The target is a PKD domain-containing protein from Microbacteriaceae.

Target sequence: MTVVTLADIARFRPAPGIQRMEPDGWVVVGLPANIYSIVDTQIVAGELLGQSADVRFTPVAWQWNYGDGTAATLPTRGGTWAALGLREFDATPTSHSYQRAGSYTIRLSIVYRAEYRIAQGPFTPIAGTITLPANELHIIASGAKTVLVDRDCTVAPRGPGC

Starting antibody Fv, numbered sequentially along each chain: VH: QVQLKESGPGLVQPSQTLSLTCTVSGFRLPLYAINWVRQATGRGLEWMGGVQIDGEINYNSALKSRLTITRDTSKSQVFLKMHSLQSEDTATYYCARNGQRGGDWIFGMDAWGQGTTVTVSS VL: DIQMTQSPASLSASLGETVTIECRASEDIYNFLAWYQQKPGKSPQLLIYNANTLHTGVPSRFSGSGSGTQYSLKINSLQSEDVASYFCQHITVDTSTFGGGTKLELK

Co-folded model of the target and the binder:
């Protein structure tokens, strides 16, 4: 029995996943920003061991780095507030809240498991996983402190963010 | 304050249908997934199923054929019906929600009801 | 379906000892793992989520570690209030599986 490895399928590549966010490109400090991805199971056709083959890539984990010193590995691609039946600024399974105003770069890597089939046979699992990057998001977080001009909890202790 | 409370009959006869209600307060129901978990005396925890924030229902495959979970957001309630009860279904039944931290959702059940004990005996 | 195997099933330890409870998954669960404490007659309470993140209000003597298929809960300097059953859980958006539990008692 031939054991197919991740190295054997190195020429098969899924389309890159895409991350998006709401609001688009900006964040209110202290409120959830909804960061989600567009990615699904994909079958990629090609040649394996001299035969026509398909490789099925299934996303199994999402690795976000939020650019603020925090990161999360999450079990879902997420979705828009509307698709989830939520209101703007509600927390979602993939949302993130920033605690300081500034510019941040959000990075996503998607972990896939792979399966292969020869011709139209059944899919066979391939041991291990493949981690692939999605696009970056470049965002500006504006605090309720910043929005209120020189907002400082010692100056305006009952203001937003305090 | 966040609260979940299970209610329903304490004693049920074999082959009957169990109906339980989880009533929640202190949070808006569609913002959190709600799960049913049971525990037979002296045994471990068994996840039975849950309702997602978008209303999708998921079941433990071993129980799926006997189980119906529904949600009524206007009443802040989640319901469990389980058909064809047997003595092995004697357990404490809990409802629990997924948690949040600082507006971020976490993957852990951070609030549980007190549980309601259901005895199935002839 | 993912299976969670927890060991030991029971454990006796003295005050002040460090104890470790193990949890093994049937396949990689990518740190989607929580730990719960259940005191006798009470509901479970969340201790740790994402394998190693302490839930709010949990004493720092509790810690979680692991990756892949192997995870551990450690309790440093055991206190009498730690007498409980402990459960690991694989949890995602749409599914969950608990380990069989570990009953912790004082010697």
């Amino acid at each position: 029995m031939t054991v197919v490895t991740l190295a054997d399928i190195a020429r098969f590549r899924p389309a890159p996943g895409i991350q998006r966010m709401e609001p688009d490109g900006w964040v209110v400090v202290g409120l959830p920003a909804n960061i989600y991805s567009i990615v699904d199971t994909q079958i990629v056709a090609g040649e394996l061991l001299g035969q026509s083959a398909d490789v099925r890539f299934t996303p199994v984990a999402w690795q976000w780095n939020y650019g603020d010193g925090t990161a999360a590995t999450l079990p879902t691609r997420g979705g828009t507030w509307a698709a989830l039946g939520l209101r703007e600024f509600d927390a979602t399974p993939t949302s993130h809240s920033y605690q300081r105003a500034g510019s941040y770069t959000i990075r996503l890597s998607i972990v896939y498991r792979a399966e292969y089939r020869i011709a139209q046979g059944p899919f066979t699992p391939i041991a291990g996983t493949i981690t692939l990057p999605a696009n970056e998001l470049h965002i500006i977080a504006s605090g309720a402190k910043t929005v209120l001009v020189d907002r400082d909890c010692t100056v305006a202790p009952r203001g937003p963010g305090c | 304050q966040v609260q979940l409370k299970e209610s329903g009959p304490g004693l049920v006869q074999p082959s009957q249908t169990l109906s339980l209600t989880c009533t929640v307060s202190g949070f808006r129901l569609p913002l959190y997934a709600i799960n049913w978990v049971r525990q037979a005396t002296g045994r471990g925890l068994e996840w039975m199923g849950g309702v997602q924030i978008d209303g999708e229902i998921n079941y433990n495959s071993a129980l799926k054929s006997r189980l119906t979970i529904t949600r009524d957001t206007s009443k802040s309630q989640v319901f469990l019906k389980m058909h064809s009860l047997q003595s092995e279904d004697t357990a404490t039944y809990y409802c629990a929600r997924n948690g949040q931290r600082g507006g971020d959702w976490i993957f852990g059940m951070d609030a549980w009801g007190q549980g309601t004990t259901v005895t199935v005996s002839s | 379906d993912i299976q969670m195997t927890q060991s030991p099933a029971s454990l006796s330890a003295s005050l002040g000892e460090t104890v470790t409870i193990e949890c093994r998954a049937s396949e990689d669960i990518y740190n989607f793992l929580a730990w719960y404490q259940q005191k006798p007659g009470k509901s479970p309470q969340l201790l740790i989520y994402n394998a190693n993140t302490l839930h709010t209000g949990v004493p720092s003597r509790f810690s979680g570690s692991g990756s892949g298929t192997q995870y551990s809960l450690k309790i440093n300097s055991l206190q009498s209030e730690d007498v409980a059953s402990y459960f690991c859980q694989h949890i995602t958006v749409d599914t969950s599986t608990f380990g069989g539990g570990t009953k912790l008692e004082l010697k």

All structures and outcomes here are computed predictions, and none has been tested by experiment.

## Heavy-chain D104R

The first mutant carries D104R in heavy-chain CDR-H3, where the starting aspartate only grazes S95, H96 and S97 of the target. The mutation is predicted to boost binding, and it is carried forward.

The arginine lies against target Y66, L74, P93, T94 and S95, and hydrogen bonds to H96 and the backbone of S95. Heavy-chain W105 gains a backbone-to-backbone hydrogen bond with target T92, although heavy-chain F107 loses contact with target L74. Arginine probably suits this site because its long stem can cover nonpolar surface while its tip reaches polar partners.

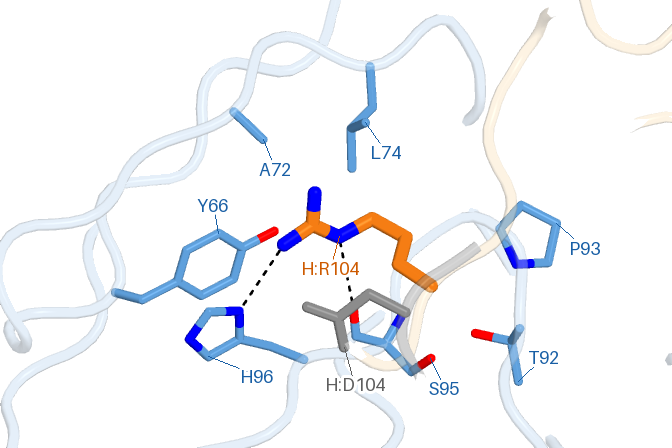
Heavy-chain D104R near target Y66, L74, P93, S95 and H96, with the old side chain in gray, the new one in orange and target residues in blue. The close-ups each come from a single predicted structure, whose polar contacts are dashed; the description keeps to bonds found in a majority of the models.

## Light-chain E27Y

Light-chain E27, in CDR-L1, has no lasting contact with the target in the best design so far. With E27Y, computed binding goes down sharply, and the glutamate stays.

The tyrosine rests against target R113, but across the interface heavy-chain L31, G103 and R104 lose contacts with target D90, S95 and P93, respectively. The ring may shift the whole antibody, and the mutation also removes a negative charge that could complement R113.

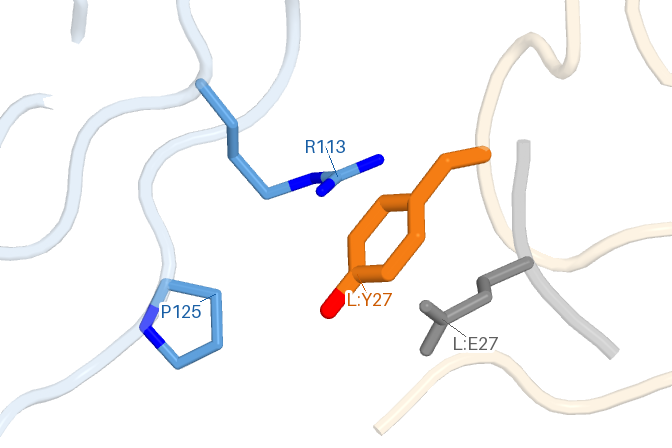
Light-chain E27Y with target R113 and P125.

## Heavy-chain G103P

In CDR-H3, heavy-chain G103 hydrogen bonds through its backbone to target S95. The G103P mutant is expected to be a much weaker binder and is set aside.

Proline keeps that bond and adds contacts with target P32, H96 and S97, but the neighboring heavy-chain R104 comes away from target P93 and T94. Glycine permits backbone shapes that proline cannot adopt, and the loop may need one of them to seat the arginine.

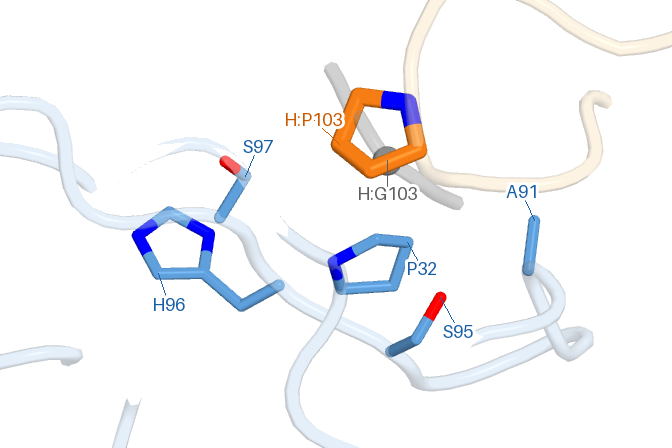
Heavy-chain G103P with target P32, S95, H96 and S97.

## Light-chain F32Y

The ring of light-chain F32, in CDR-L1, sits against target A61, T73, L74 and P75, and F32Y adds a single hydroxyl to it. The mutation is predicted to be strongly deleterious, so phenylalanine is retained.

The mutant cannot be placed on the target with confidence, which leaves its contacts unknown. One possibility is that this largely nonpolar patch offers the hydroxyl neither room nor a hydrogen-bonding partner.

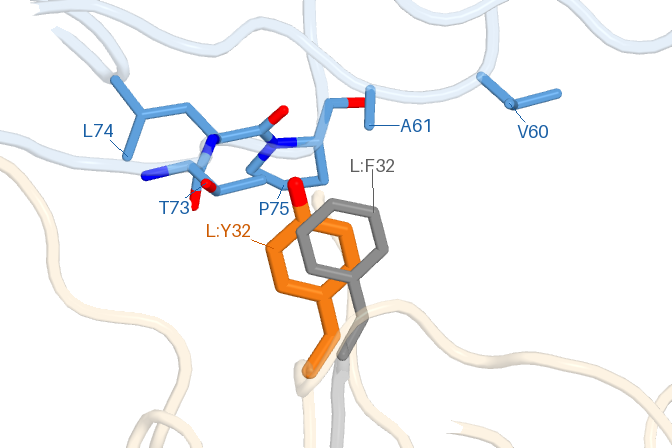
Light-chain F32Y with target V60, A61, T73, L74 and P75.

## Heavy-chain R28N, G103P and F107L

This mutant combines R28N in CDR-H1 with G103P and F107L in CDR-H3. Heavy-chain R28 forms a salt bridge with target D90 while lying near the like-charged target R87. In the same chain, G103 bonds to target S95 and F107 touches target P75. The modelled interaction gets much weaker, and none of the three is kept.

No reliable binding geometry emerges. G103P was unfavorable alone and may account for much of the loss, but the shares of the three mutations cannot be separated here.

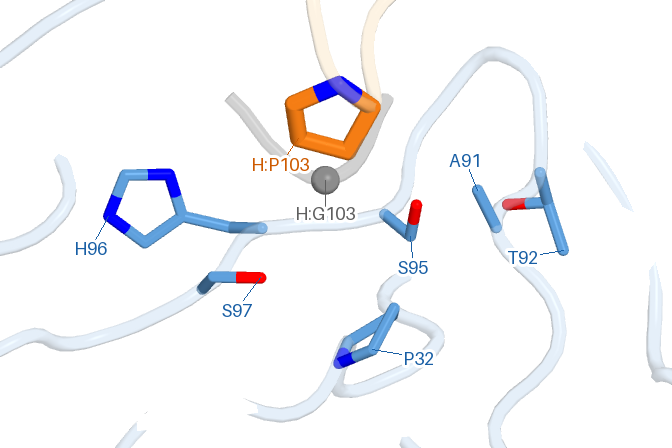
Heavy-chain G103P, one of three mutations in this mutant, with target P32, S95, H96 and S97.

## Heavy-chain R28A

R28A cuts back the heavy-chain arginine that pairs with target D90 and sits close to target R87. The mutation is predicted to be neutral, and the best design so far keeps R28.

Alanine makes no persistent contact with the target. In this setting, losing the attraction to D90 may be roughly offset by relieving the repulsion from R87.

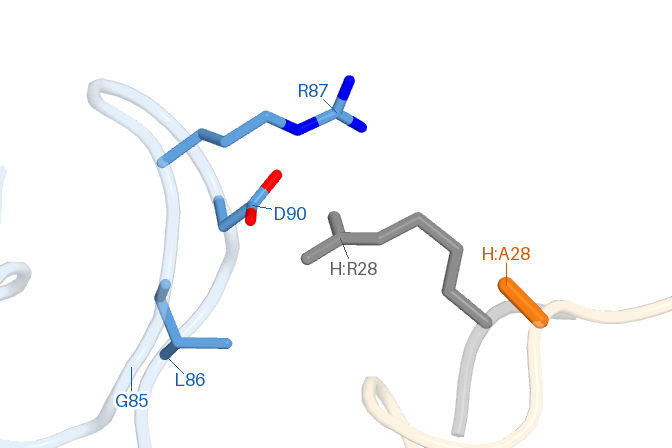
Heavy-chain R28A with target L86, R87 and D90.

## Heavy-chain L31N

Also in CDR-H1, heavy-chain L31 leans against target D90. L31N is predicted to boost binding greatly, and it joins D104R in the best design so far.

The asparagine only brushes target L86 and D90, so the contacts do not explain the size of the gain. A polar amide is plausibly a better neighbor for a carboxylate than leucine, which can hinder its hydration without offering a hydrogen bond.

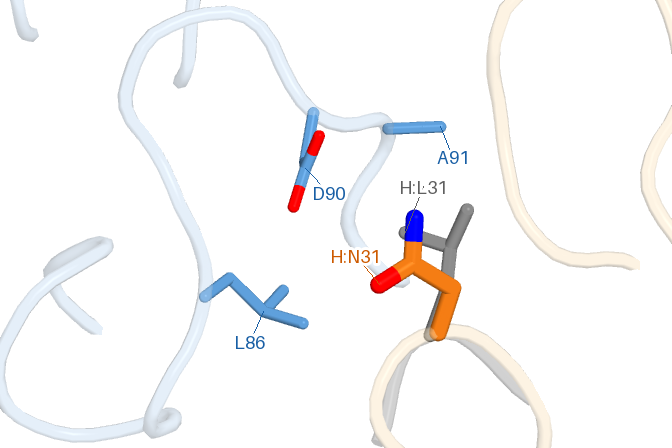
Heavy-chain L31N with target L86, D90 and A91.

## Heavy-chain G102R

Heavy-chain G102, in CDR-H3, makes only glancing contact with target S97. Computed binding goes down with G102R, and the mutation is dropped.

The arginine skims target T70, H96 and S97 without finding a firm partner. The contacts give no clear cause, though a bulky, charged side chain may be costly to accommodate so close to heavy-chain R104.

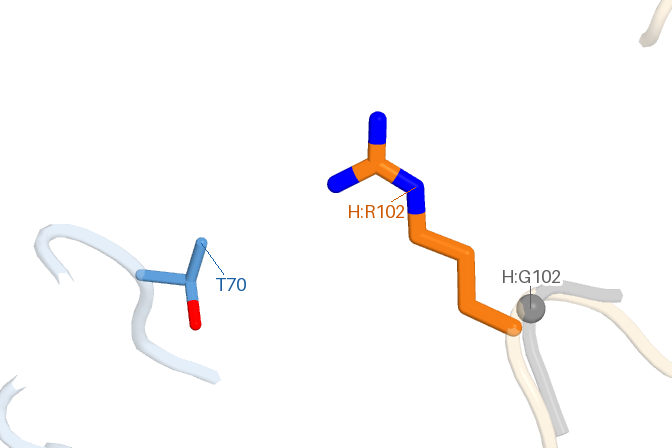
Heavy-chain G102R with target T70.

## Light-chain Y30I, T92S and V93E

Three light-chain mutations come together: Y30I in CDR-L1, and T92S and V93E in CDR-L3. Beforehand, Y30 touches target V60 and T129, T92 touches target P75, and V93 touches target T76. The combination is predicted to be beneficial, and all three are carried forward.

Light-chain I30 lies against target V60 and A61, while S92 retains only a faint contact with target P75. Light-chain E93 hydrogen bonds to target T76 and the backbone of R77, and forms a salt bridge with the R77 side chain. In the heavy chain, N31 now touches target L86 and hydrogen bonds to D90, and I53 meets target P75. The glutamate's polar network is an attractive explanation, but no mutant isolates it.

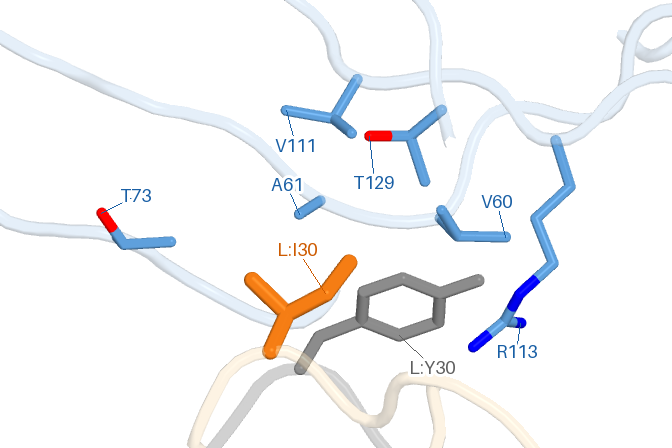
Light-chain Y30I, one of three mutations in this mutant, with target V60, A61 and T129.

## Heavy-chain F107L

In the best design so far, heavy-chain F107 spans target L74, P75 and P93. F107L, this time alone, is predicted to diminish binding severely and is not adopted.

Leucine reaches only P75. Heavy-chain I53 slides from target P75 and T76 to P93, and heavy-chain R104 loses its own contact with P93. A broad aromatic ring seems necessary to bridge this nonpolar patch and hold the neighboring side chains in place.

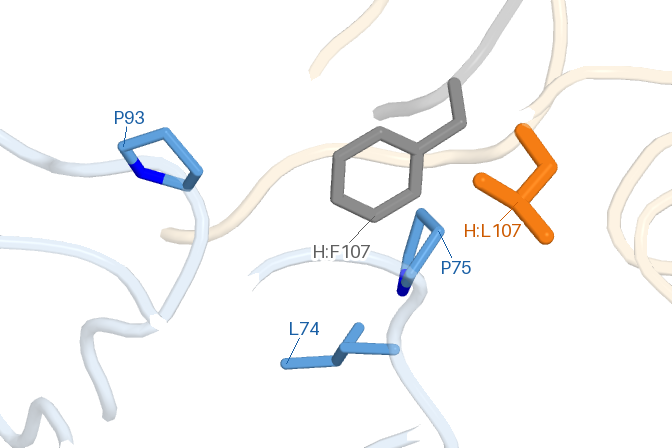
Heavy-chain F107L with target L74, P75 and P93.

## Heavy-chain D54S and F107M with light-chain I30T

Heavy-chain D54, in CDR-H2, lightly touches target T76 and L84. Heavy-chain F107 covers target L74, P75 and P93, and light-chain I30 contacts target V60 and A61. With D54S, F107M and I30T together, the mutant is expected to be a far weaker binder, so all three are discarded.

Heavy-chain S54 settles against target L84, but M107 holds only P75 and light-chain T30 only A61. Heavy-chain N31 also loses its contacts with target L86 and D90. Methionine gives up the same contacts as leucine did, which suggests the missing ring contributes, although no single mutation can be blamed.

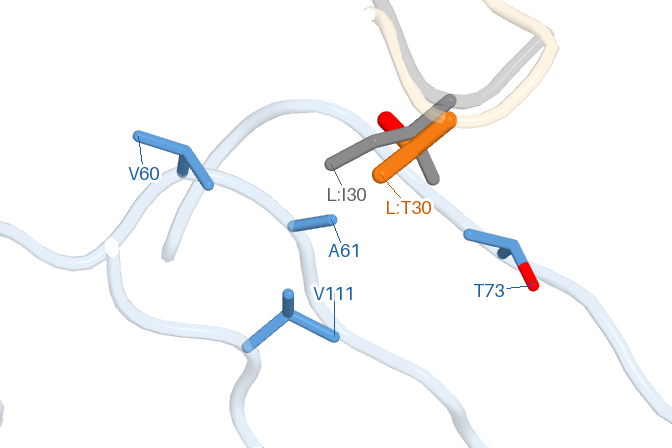
Light-chain I30T, one of three mutations in this mutant, with target V60, A61, T73 and V111.

## Heavy-chain G102S

G102S places a serine where heavy-chain G102 just reaches target S97. Computed binding is essentially unchanged, and the glycine remains.

Serine makes the same marginal contact, and light-chain E93 fits less closely against target R77. Taken with G102R, this suggests a position that tolerates a small side chain but offers it little to gain.

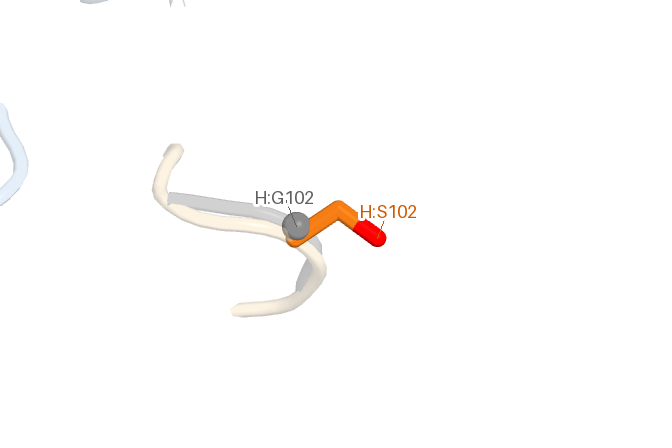
Heavy-chain G102S, with no target residue close enough to be drawn.

## Heavy-chain I53H

Heavy-chain I53, in CDR-H2, rests on target P75 and T76. The modelled interaction gets far weaker with I53H, and isoleucine is kept.

Histidine contacts target L84 instead. Heavy-chain F107 loses target L74 and P93, and heavy-chain N31 loses target L86. The flat, more polar ring probably fits poorly where the branched hydrocarbon sat, unsettling the nonpolar contacts around it.

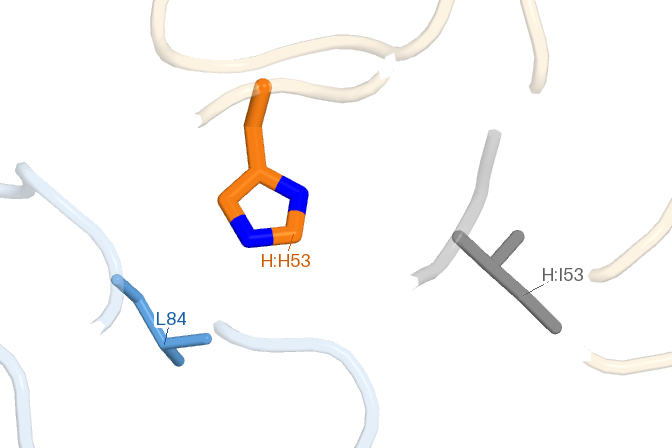
Heavy-chain I53H with target L84, the old binder laid onto the new pose.

## Heavy-chain R28E

Heavy-chain R28 now lies against target R87, despite their like charges, and still forms its salt bridge with target D90. Reversing the charge with R28E is predicted to be highly deleterious, and the arginine stays.

The glutamate does form a salt bridge with R87. However, heavy-chain I53 moves from target P75 and T76 to L84, and heavy-chain R104 loses a hydrogen bond to target Y66. The new pairing may pull the antibody out of position, and a negative charge near D90 may carry its own cost.

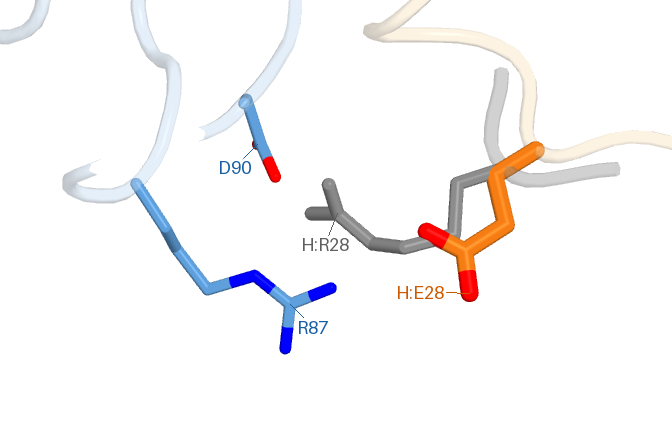
Heavy-chain R28E with target R87 and D90.

## Heavy-chain R28I

R28I puts a branched, nonpolar side chain in place of the heavy-chain arginine that contacts target R87 and D90. Computed binding goes down steeply, and the mutation is left out.

Isoleucine finds no stable partner. Heavy-chain N31 loses its hydrogen bond to target D90, and heavy-chain I53 again leaves target P75 and T76. Because R28A was neutral earlier, the lost salt bridge is unlikely to be the whole explanation. The arginine may matter more now that N31 also engages D90, or isoleucine and glutamate may disturb the loop in ways that alanine does not.

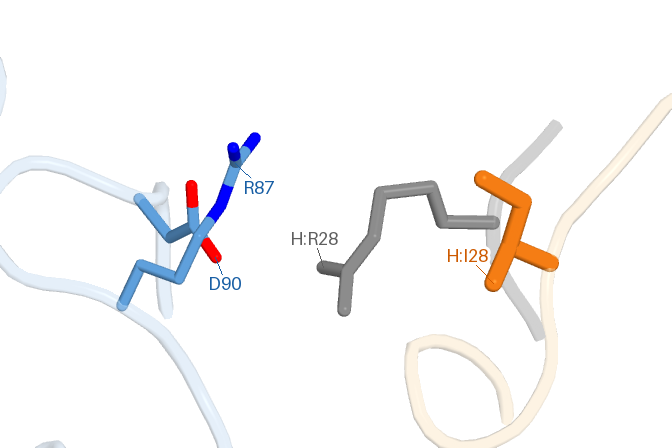
Heavy-chain R28I with target R87 and D90.

## The overall best design

The best design carries heavy-chain L31N and D104R with light-chain Y30I, T92S and V93E. It is expected to be a much stronger binder than the starting antibody, and its interface is predicted with confidence.

Final sequence: VH: QVQLKESGPGLVQPSQTLSLTCTVSGFRLPNYAINWVRQATGRGLEWMGGVQIDGEINYNSALKSRLTITRDTSKSQVFLKMHSLQSEDTATYYCARNGQRGGRWIFGMDAWGQGTTVTVSS VL: DIQMTQSPASLSASLGETVTIECRASEDIINFLAWYQQKPGKSPQLLIYNANTLHTGVPSRFSGSGSGTQYSLKINSLQSEDVASYFCQHISEDTSTFGGGTKLELK

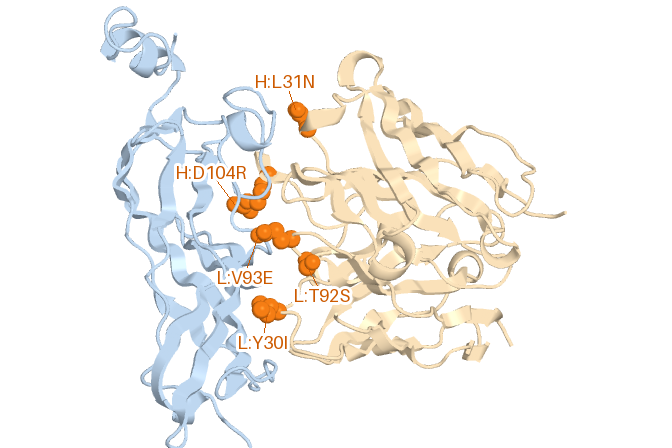
The whole final complex, with the target in pale blue, the antibody in pale orange and the side chains that differ from the start as orange spheres.

## What this target wants from a binder

The predictions favor a nonpolar center around target L74, P75 and P93, covered by phenylalanines at heavy-chain 107 and light-chain 32 and flanked by isoleucine at heavy-chain 53. Heavy-chain W105 and light-chain I30 extend the coverage to target A91–P93 and V60–A61, though neither was tested alone.

Around that center, they favor well-matched polar side chains. Arginine at heavy-chain 104 reaches target Y66, S95 and H96, with glycine before it at 103. Asparagine at heavy-chain 31 and arginine at heavy-chain 28 share target D90. In the light chain, E27 forms a salt bridge with target R113 in the final design, and E93, introduced as part of a group, engages target T76 and R77.

The predictions argue against leucine at heavy-chain 107, histidine at 53, proline at 103, arginine at 102, and glutamate or isoleucine at 28, as well as tyrosine at light-chain 27 or 32. Several of these make a new local contact while others are lost elsewhere, so a mutation is best judged by its modelled effect on the whole interface.